User: The target is a DUF3298 domain-containing protein from Bacteroidales.

Target sequence: MNVPEQVKNEARPLIEQYGDSFDYLGNREGQEAYLFRFPDDATVGFPFLYLFKDGEAMEVTGPGVFDFIDLYTPGIEDADEVGVE

Starting antibody Fv, numbered sequentially along each chain: VH: DVQLQESGPSLVKPSQTLSLTCSVTGDSITNDYWSWIRKFPGNRLEYMGFVKNDGFSDYNPSLKSRISITRDTSKNQYYLDLNSVTTEDTATYYCANGSGSYWGQGTLVTVSA VL: DIVLTQSPATLSVTPGNSVSLSCRASQSISFFLHWYQQKSHESPRLLIKYANILESGIPSRFSGSGSGTDFTLSINSVETEDFGMYFCQQTLGNNFTFGGGTKLEIK

Modelled complex:
């Protein structure tokens, strides 16, 4: 799975501090959702969500993101996963 | 099932602090974030703020100088304190979970001399 | 602040007919828009979350659509228990706001 460059640009401060790691949550009505993956030892207040549609990215964080993430399947599989689950 | 119930005074004098409690049953308050909302005469709703399970709170900017939302996980309760009230704070006050799936029944608080 | 403008302020309908309620945001809020119903002397009731997802236990005659700035709540074949106030709410960021409401009343 390739993360759009526009998403990486919006997430640049987090990428520079924590690394370039995202979870793909899915696509809803042409909008793709990427969740920034913090290291296990990071202290994080709210999730950081990146919404991508029509070549534009939007960073969303805050309490509303918690419930939005729950709309997606909890057991996210890797994009290139092959094998037994 | 999850239930929320507001409690506190129904009458508060101007310049005093309005203090309300939300009691939650059927789930632990550590599993969500929790909000206070109020409804003014004339059917206008205002979100007041929230508290997370770790105690972090944030508030409506118009109230930020005089509001506090806290919780007590051992009692499974969270609280609203609104300082320096005026008659314009007369409203029905609701507690709700983060998603808005569960609301208390609401409590009318009148601010009057 | 993100302002939500609901229209019309009052909508009169005969039971059995369908209606649409509008909510317009002052800036893009993606899908972070929710719809509530509030009847007299009751607490708000969540109907639709994230623009178009029906809350558990809500009748399928309710539906939502839209994204960005323009959102619609539709009620197919209005029933007598549907009369009351309808509010939209946005939850982008930390400062949630509500629309001014639409009153749905019997014609």

Reply: All structures and binding effects here are model predictions, so experiments might show something different.

User: Is VH phenylalanine 56 to glycine likely to make the binder stickier?

Reply: No, likely less sticky. In CDR-H2, Phe56 rests against Phe46 in a target loop. Glycine has no side chain and keeps no steady contact, so the lost aromatic packing probably explains the drop. The starting design remains the template.

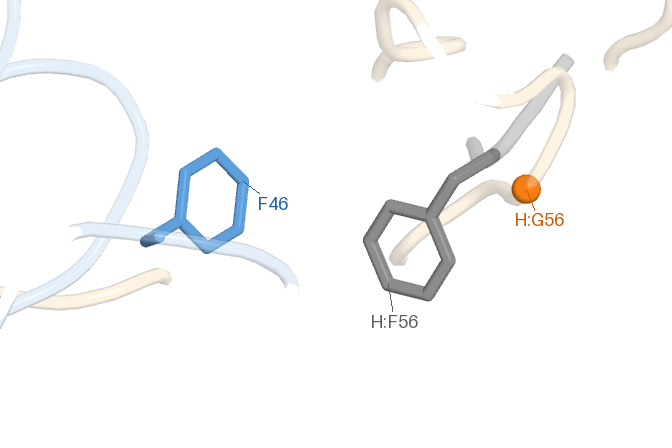
VH phenylalanine 56 to glycine beside target Phe46, with the old side chain gray, the new one orange and the target blue. Each close-up shows one of several predicted models, with close polar atoms joined by dashes; the text counts only contacts that most of the models share.

User: Is VL leucine 92 to aspartate expected to enhance or reduce affinity?

Reply: It is expected to reduce it sharply. Leu92 in CDR-L3 covers Val60 on a target strand. The variant has no reliable docked arrangement to inspect, but burying a carboxylate against valine would plausibly be costly. Leucine stays.

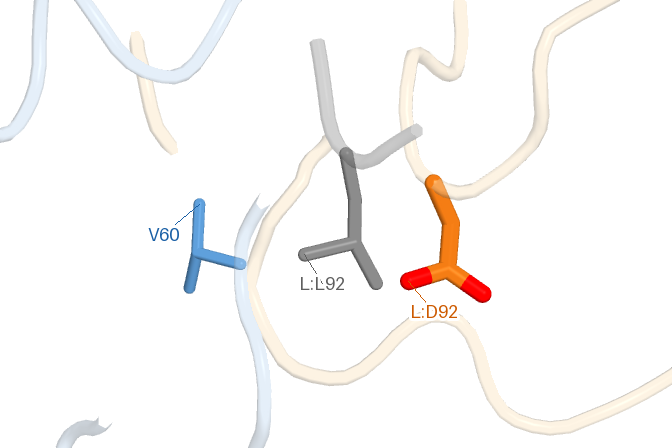
VL leucine 92 to aspartate beside target Val60.

User: Does the VL asparagine 94 to tyrosine variant lose affinity?

Reply: No, it is predicted to gain affinity. Asn94, also in CDR-L3, only grazes target Phe46, Gly62 and Pro63, whereas tyrosine lies against all three. Its broad ring seems to fill space that the small amide leaves open. This variant becomes the template.

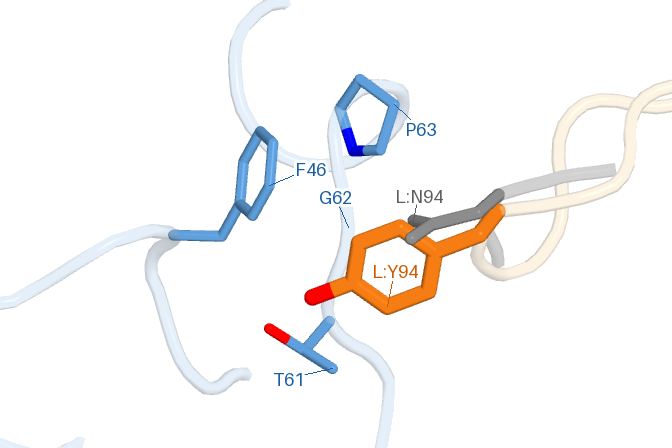
VL asparagine 94 to tyrosine with target Phe46, Thr61, Gly62 and Pro63.

User: With VH lysine 52 to phenylalanine and VL asparagine 52 to serine, is the binder a weaker or stronger partner?

Reply: Stronger, the predictions suggest. VH Phe52 gives up lysine's hydrogen bond to the target's Gly45 backbone but still meets Phe46 and Phe66, aromatic neighbors that may suit a ring better. In CDR-L2, Ser52 keeps a hydrogen bond to target Arg28 and drops one to Glu29. VL Phe31 also gains contact with target Phe68. Neither edit can be credited alone, and both enter the template.

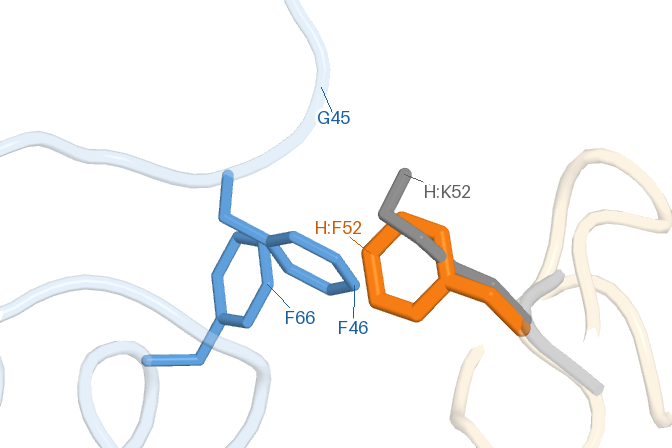
VH lysine 52 to phenylalanine with target Gly45, Phe46 and Phe66.

User: What would you expect VL serine 30 to glutamine plus VL phenylalanine 31 to aspartate to do to binding?

Reply: Probably weaken it greatly. In CDR-L1, Gln30 trades serine's hydrogen bond with target Gln31 for contact with Leu51 and Met58. Asp31 forms a salt bridge to target Arg28 but forfeits the ring's packing on Arg28, Glu29, Gln31 and Phe68. VL Tyr50 and Ser52 also lose their hydrogen bonds to Arg28. The combined losses may outweigh the new ion pair, and the template is unchanged.

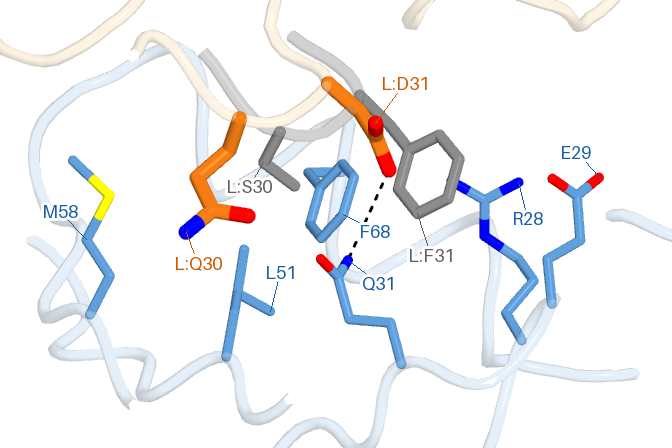
VL serine 30 to glutamine and phenylalanine 31 to aspartate with target Arg28, Glu29, Gln31, Leu51, Met58 and Phe68.

User: Claim: the VL tyrosine 94 to asparagine variant and the template bind about equally. True or false?

Reply: False; the variant is predicted to bind worse. Tyrosine's packing across target Phe46, Thr61, Gly62 and Pro63 shrinks to glancing contact, and a new contact between VH Phe52 and target Pro63 apparently cannot compensate. This reversal supports keeping Tyr94.

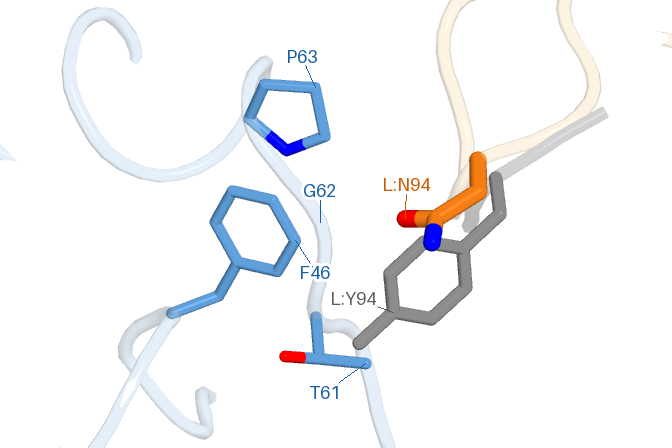
VL tyrosine 94 to asparagine with target Phe46, Thr61, Gly62 and Pro63.

User: Are VH tyrosine 33 to tryptophan and VH phenylalanine 50 to glycine together likely to make the binder stickier?

Reply: No, likely less sticky. Trp33 in CDR-H1 meets target Pro63 as tyrosine does, but Gly50 abandons the packing on Phe46 and Pro63. VL Phe32 also loses touch with target Val65. The missing ring at VH 50 is the likelier cause, though it is not tested alone. Neither edit is kept.

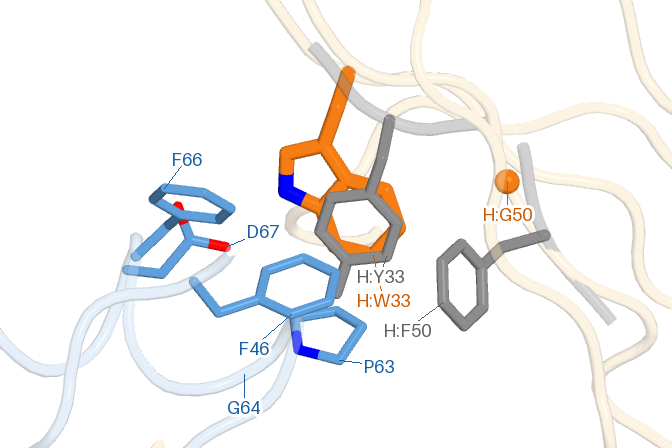
VH tyrosine 33 to tryptophan and phenylalanine 50 to glycine with target Phe46, Pro63, Gly64, Phe66 and Asp67.

User: Take VH tyrosine 33 to isoleucine with VL serine 28 to tyrosine, threonine 91 to asparagine and tyrosine 94 to isoleucine. Enhancing or reducing?

Reply: Expected to be neither. VL Ile94 only skims target Gly62 and Pro63, giving up the ring's broad contact. However, VH Ile33 reaches target Phe66 as well as Pro63, and VL Tyr28 hydrogen-bonds to target Gln31 and leans on Met58. VL 91 stays marginal beside target Gly64. Gains and losses may cancel, and the template stands.

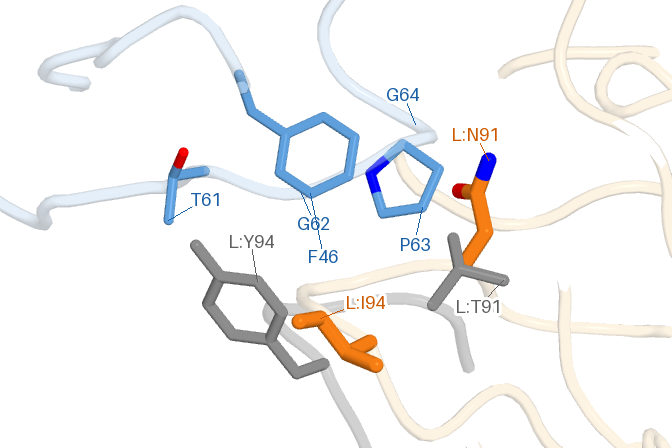
VL tyrosine 94 to isoleucine and threonine 91 to asparagine with target Phe46, Thr61, Gly62, Pro63 and Gly64.

User: Is affinity lost with VH phenylalanine 50 to asparagine and serine 99 to leucine, plus VL phenylalanine 32 to threonine and tyrosine 50 to isoleucine?

Reply: Yes, a large loss is predicted, with no dependable placement on the target. Three rings vanish: VH Phe50 from target Phe46 and Pro63, VL Phe32 from Val60, Val65 and Phe68, and VL Tyr50 from Asp67, Phe68 and Leu71. VH Ser99 in CDR-H3 has little contact to lose. Stripping so much packing is a plausible cause, but blame cannot be divided. All four edits are dropped.

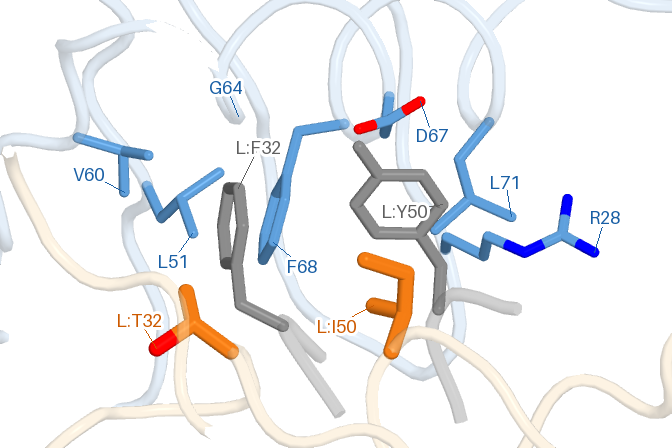
VL tyrosine 50 to isoleucine and phenylalanine 32 to threonine with target Arg28, Leu51, Val60, Gly64, Asp67, Phe68 and Leu71.

User: Is the VL tyrosine 50 to phenylalanine variant a weaker or stronger partner?

Reply: Stronger, it appears from the modelling. Removing the hydroxyl costs hydrogen bonds to the target backbone at Gly64 and Phe68. The ring still sits on Asp67, Phe68 and Leu71 of the target helix, and the residue's backbone still bonds to Arg28. VH Tyr33 now packs against and hydrogen-bonds to target Asp67, although VH Asp32 nears that like charge and VL Phe31 and Phe32 each shed a contact. The hydroxyl may cost more to bury than its bonds repay. Phe50 joins the template.

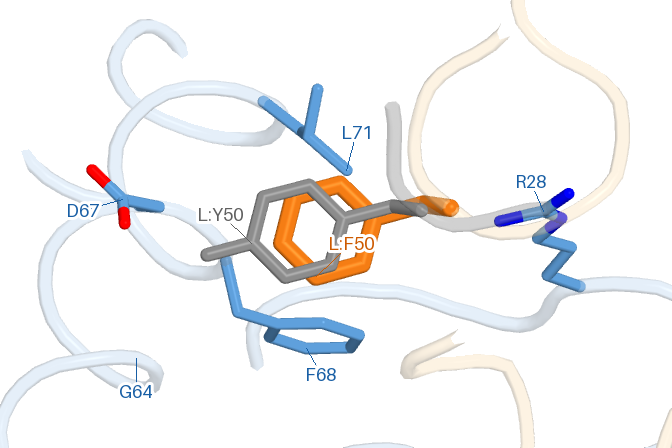
VL tyrosine 50 to phenylalanine with target Arg28, Gly64, Asp67, Phe68 and Leu71.

User: What should VL phenylalanine 50 to tyrosine with VL tyrosine 94 to serine do to binding?

Reply: Probably weaken it a great deal. Tyr50 regains its two hydrogen bonds, while VH Tyr33 stops packing on target Asp67. Ser94 merely brushes target Pro63, leaving Phe46, Thr61 and Gly62 behind. Both edits remove residues favored in single comparisons, so both likely contribute. The template holds.

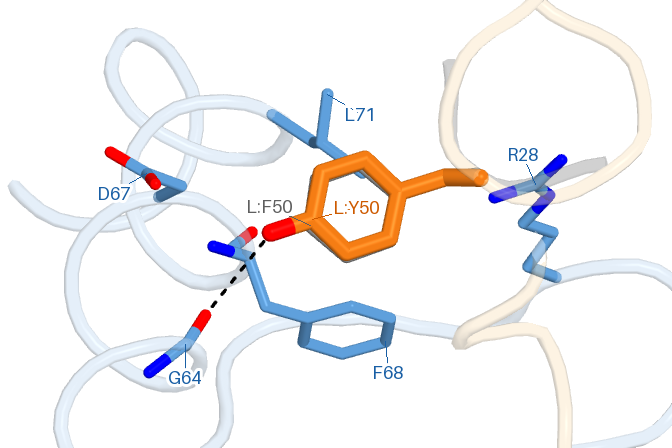
VL phenylalanine 50 to tyrosine with target Arg28, Gly64, Asp67, Phe68 and Leu71.

User: Claim: the VH aspartate 32 to arginine variant and the template bind about equally. True or false?

Reply: True, about equally in the predictions. Asp32 in CDR-H1 sits near the like charge of target Asp67, whereas arginine lies along Phe66 and forms a salt bridge with Asp70. That looks more complementary, so the contacts do not explain the flat result. The edit is not adopted here.

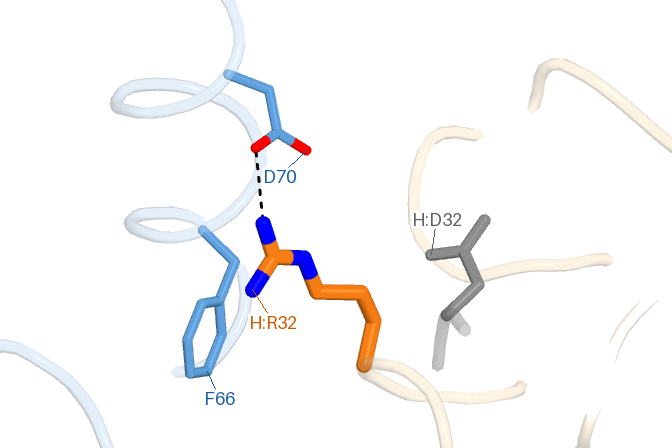
VH aspartate 32 to arginine with target Phe66 and Asp70.

User: Is VL serine 30 to proline likely to make the binder stickier?

Reply: No, likely unchanged. Serine's hydrogen bond to target Gln31 gives way to nonpolar contact with Leu51 and Met58 on the target's strands, apparently an even trade. The template keeps serine.

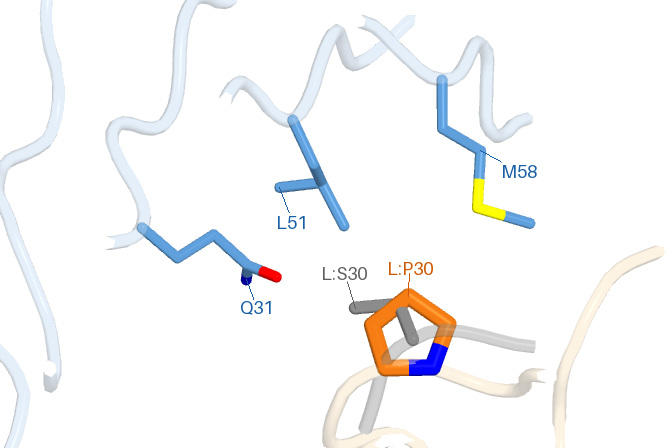
VL serine 30 to proline with target Gln31, Leu51 and Met58.

User: Consider VH phenylalanine 52 to leucine with VL phenylalanine 50 to tyrosine, glycine 93 to serine and tyrosine 94 to asparagine. Enhancing or reducing?

Reply: Expected to be strongly reducing. VH Leu52 holds target Phe46 but no longer reaches Phe66. VL Ser93 loses glycine's light touch on target residues 61 to 63, and Asn94 only grazes the patch that tyrosine covers. VL Tyr50 restores hydrogen bonds that brought no predicted advantage before. Several losses probably add up, and none of these edits is kept.

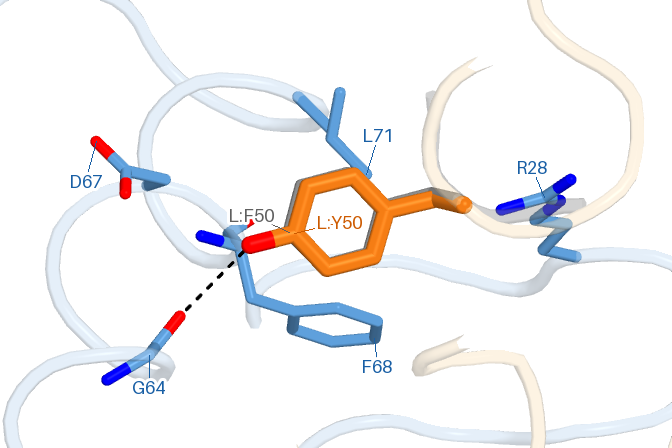
VL phenylalanine 50 to tyrosine with target Arg28, Gly64, Asp67, Phe68 and Leu71.

User: Does a variant with VH aspartate 32 to arginine and glycine 55 to aspartate, plus VL serine 30 to proline and phenylalanine 31 to aspartate, lose affinity?

Reply: No, it gains predicted affinity. VH Arg32 again meets target Phe66 and Asp70, while VH Asp55 makes no lasting contact. VL Pro30 rests on target Leu51 and Met58, and VL Asp31 replaces ring packing with a salt bridge to Arg28 and a hydrogen bond to Gln31. In the VL framework, Lys49 now touches target Leu71 and Ser67 hydrogen-bonds to target Lys53.

Arg32 and Pro30 are each neutral alone, and Asp31 fares badly alongside Gln30, so the benefit may depend on the combination. All four edits enter the template.

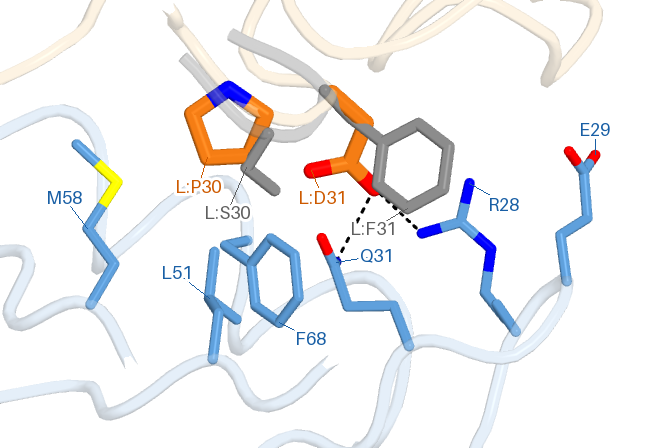
VL serine 30 to proline and phenylalanine 31 to aspartate with target Arg28, Glu29, Gln31, Leu51, Met58 and Phe68.

User: Which design is best overall, and what does this target want?

Reply: That last variant is best, with a confidently modelled interface and far better predicted binding than the start.

Its sequence is: VH: DVQLQESGPSLVKPSQTLSLTCSVTGDSITNRYWSWIRKFPGNRLEYMGFVFNDDFSDYNPSLKSRISITRDTSKNQYYLDLNSVTTEDTATYYCANGSGSYWGQGTLVTVSA VL: DIVLTQSPATLSVTPGNSVSLSCRASQSIPDFLHWYQQKSHESPRLLIKFASILESGIPSRFSGSGSGTDFTLSINSVETEDFGMYFCQQTLGYNFTFGGGTKLEIK

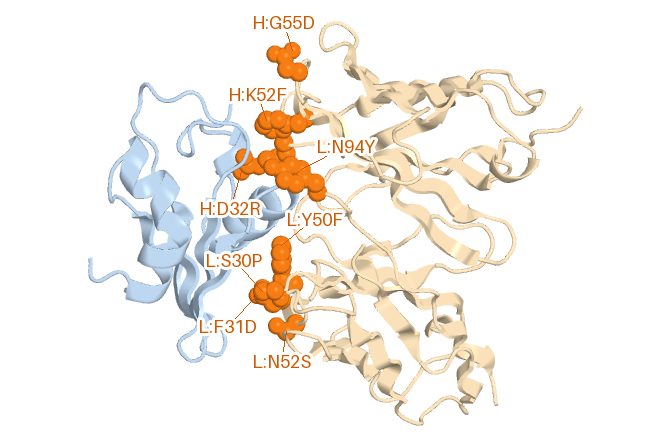
The whole final complex, with the target pale blue, the binder pale orange and side chains that differ from the start as orange spheres.

The predictions favor aromatic rings around target Phe46, Pro63 and Phe66, supplied by VH Phe50, Phe52 and Phe56 and VL Tyr94 and Phe96. They also favor nonpolar cover for target Val60, Phe68 and Leu71 from VL Leu92, Phe32 and Phe50. The clearest single gains are tyrosine at VL 94 and phenylalanine over tyrosine at VL 50.

Polar partners complete the interface: VH Tyr33 at target Asp67, VH Arg32 at target Asp70, and VL Asp31, next to Pro30, at target Arg28. Those salt bridges are favored only as part of a set of edits.

The predictions argue against charge at VL 92, small polar residues at VL 94, glycine at VH 56 and removing several rings at once. Here an extra hydrogen bond or salt bridge does not ensure better predicted binding, so preserve the packing first.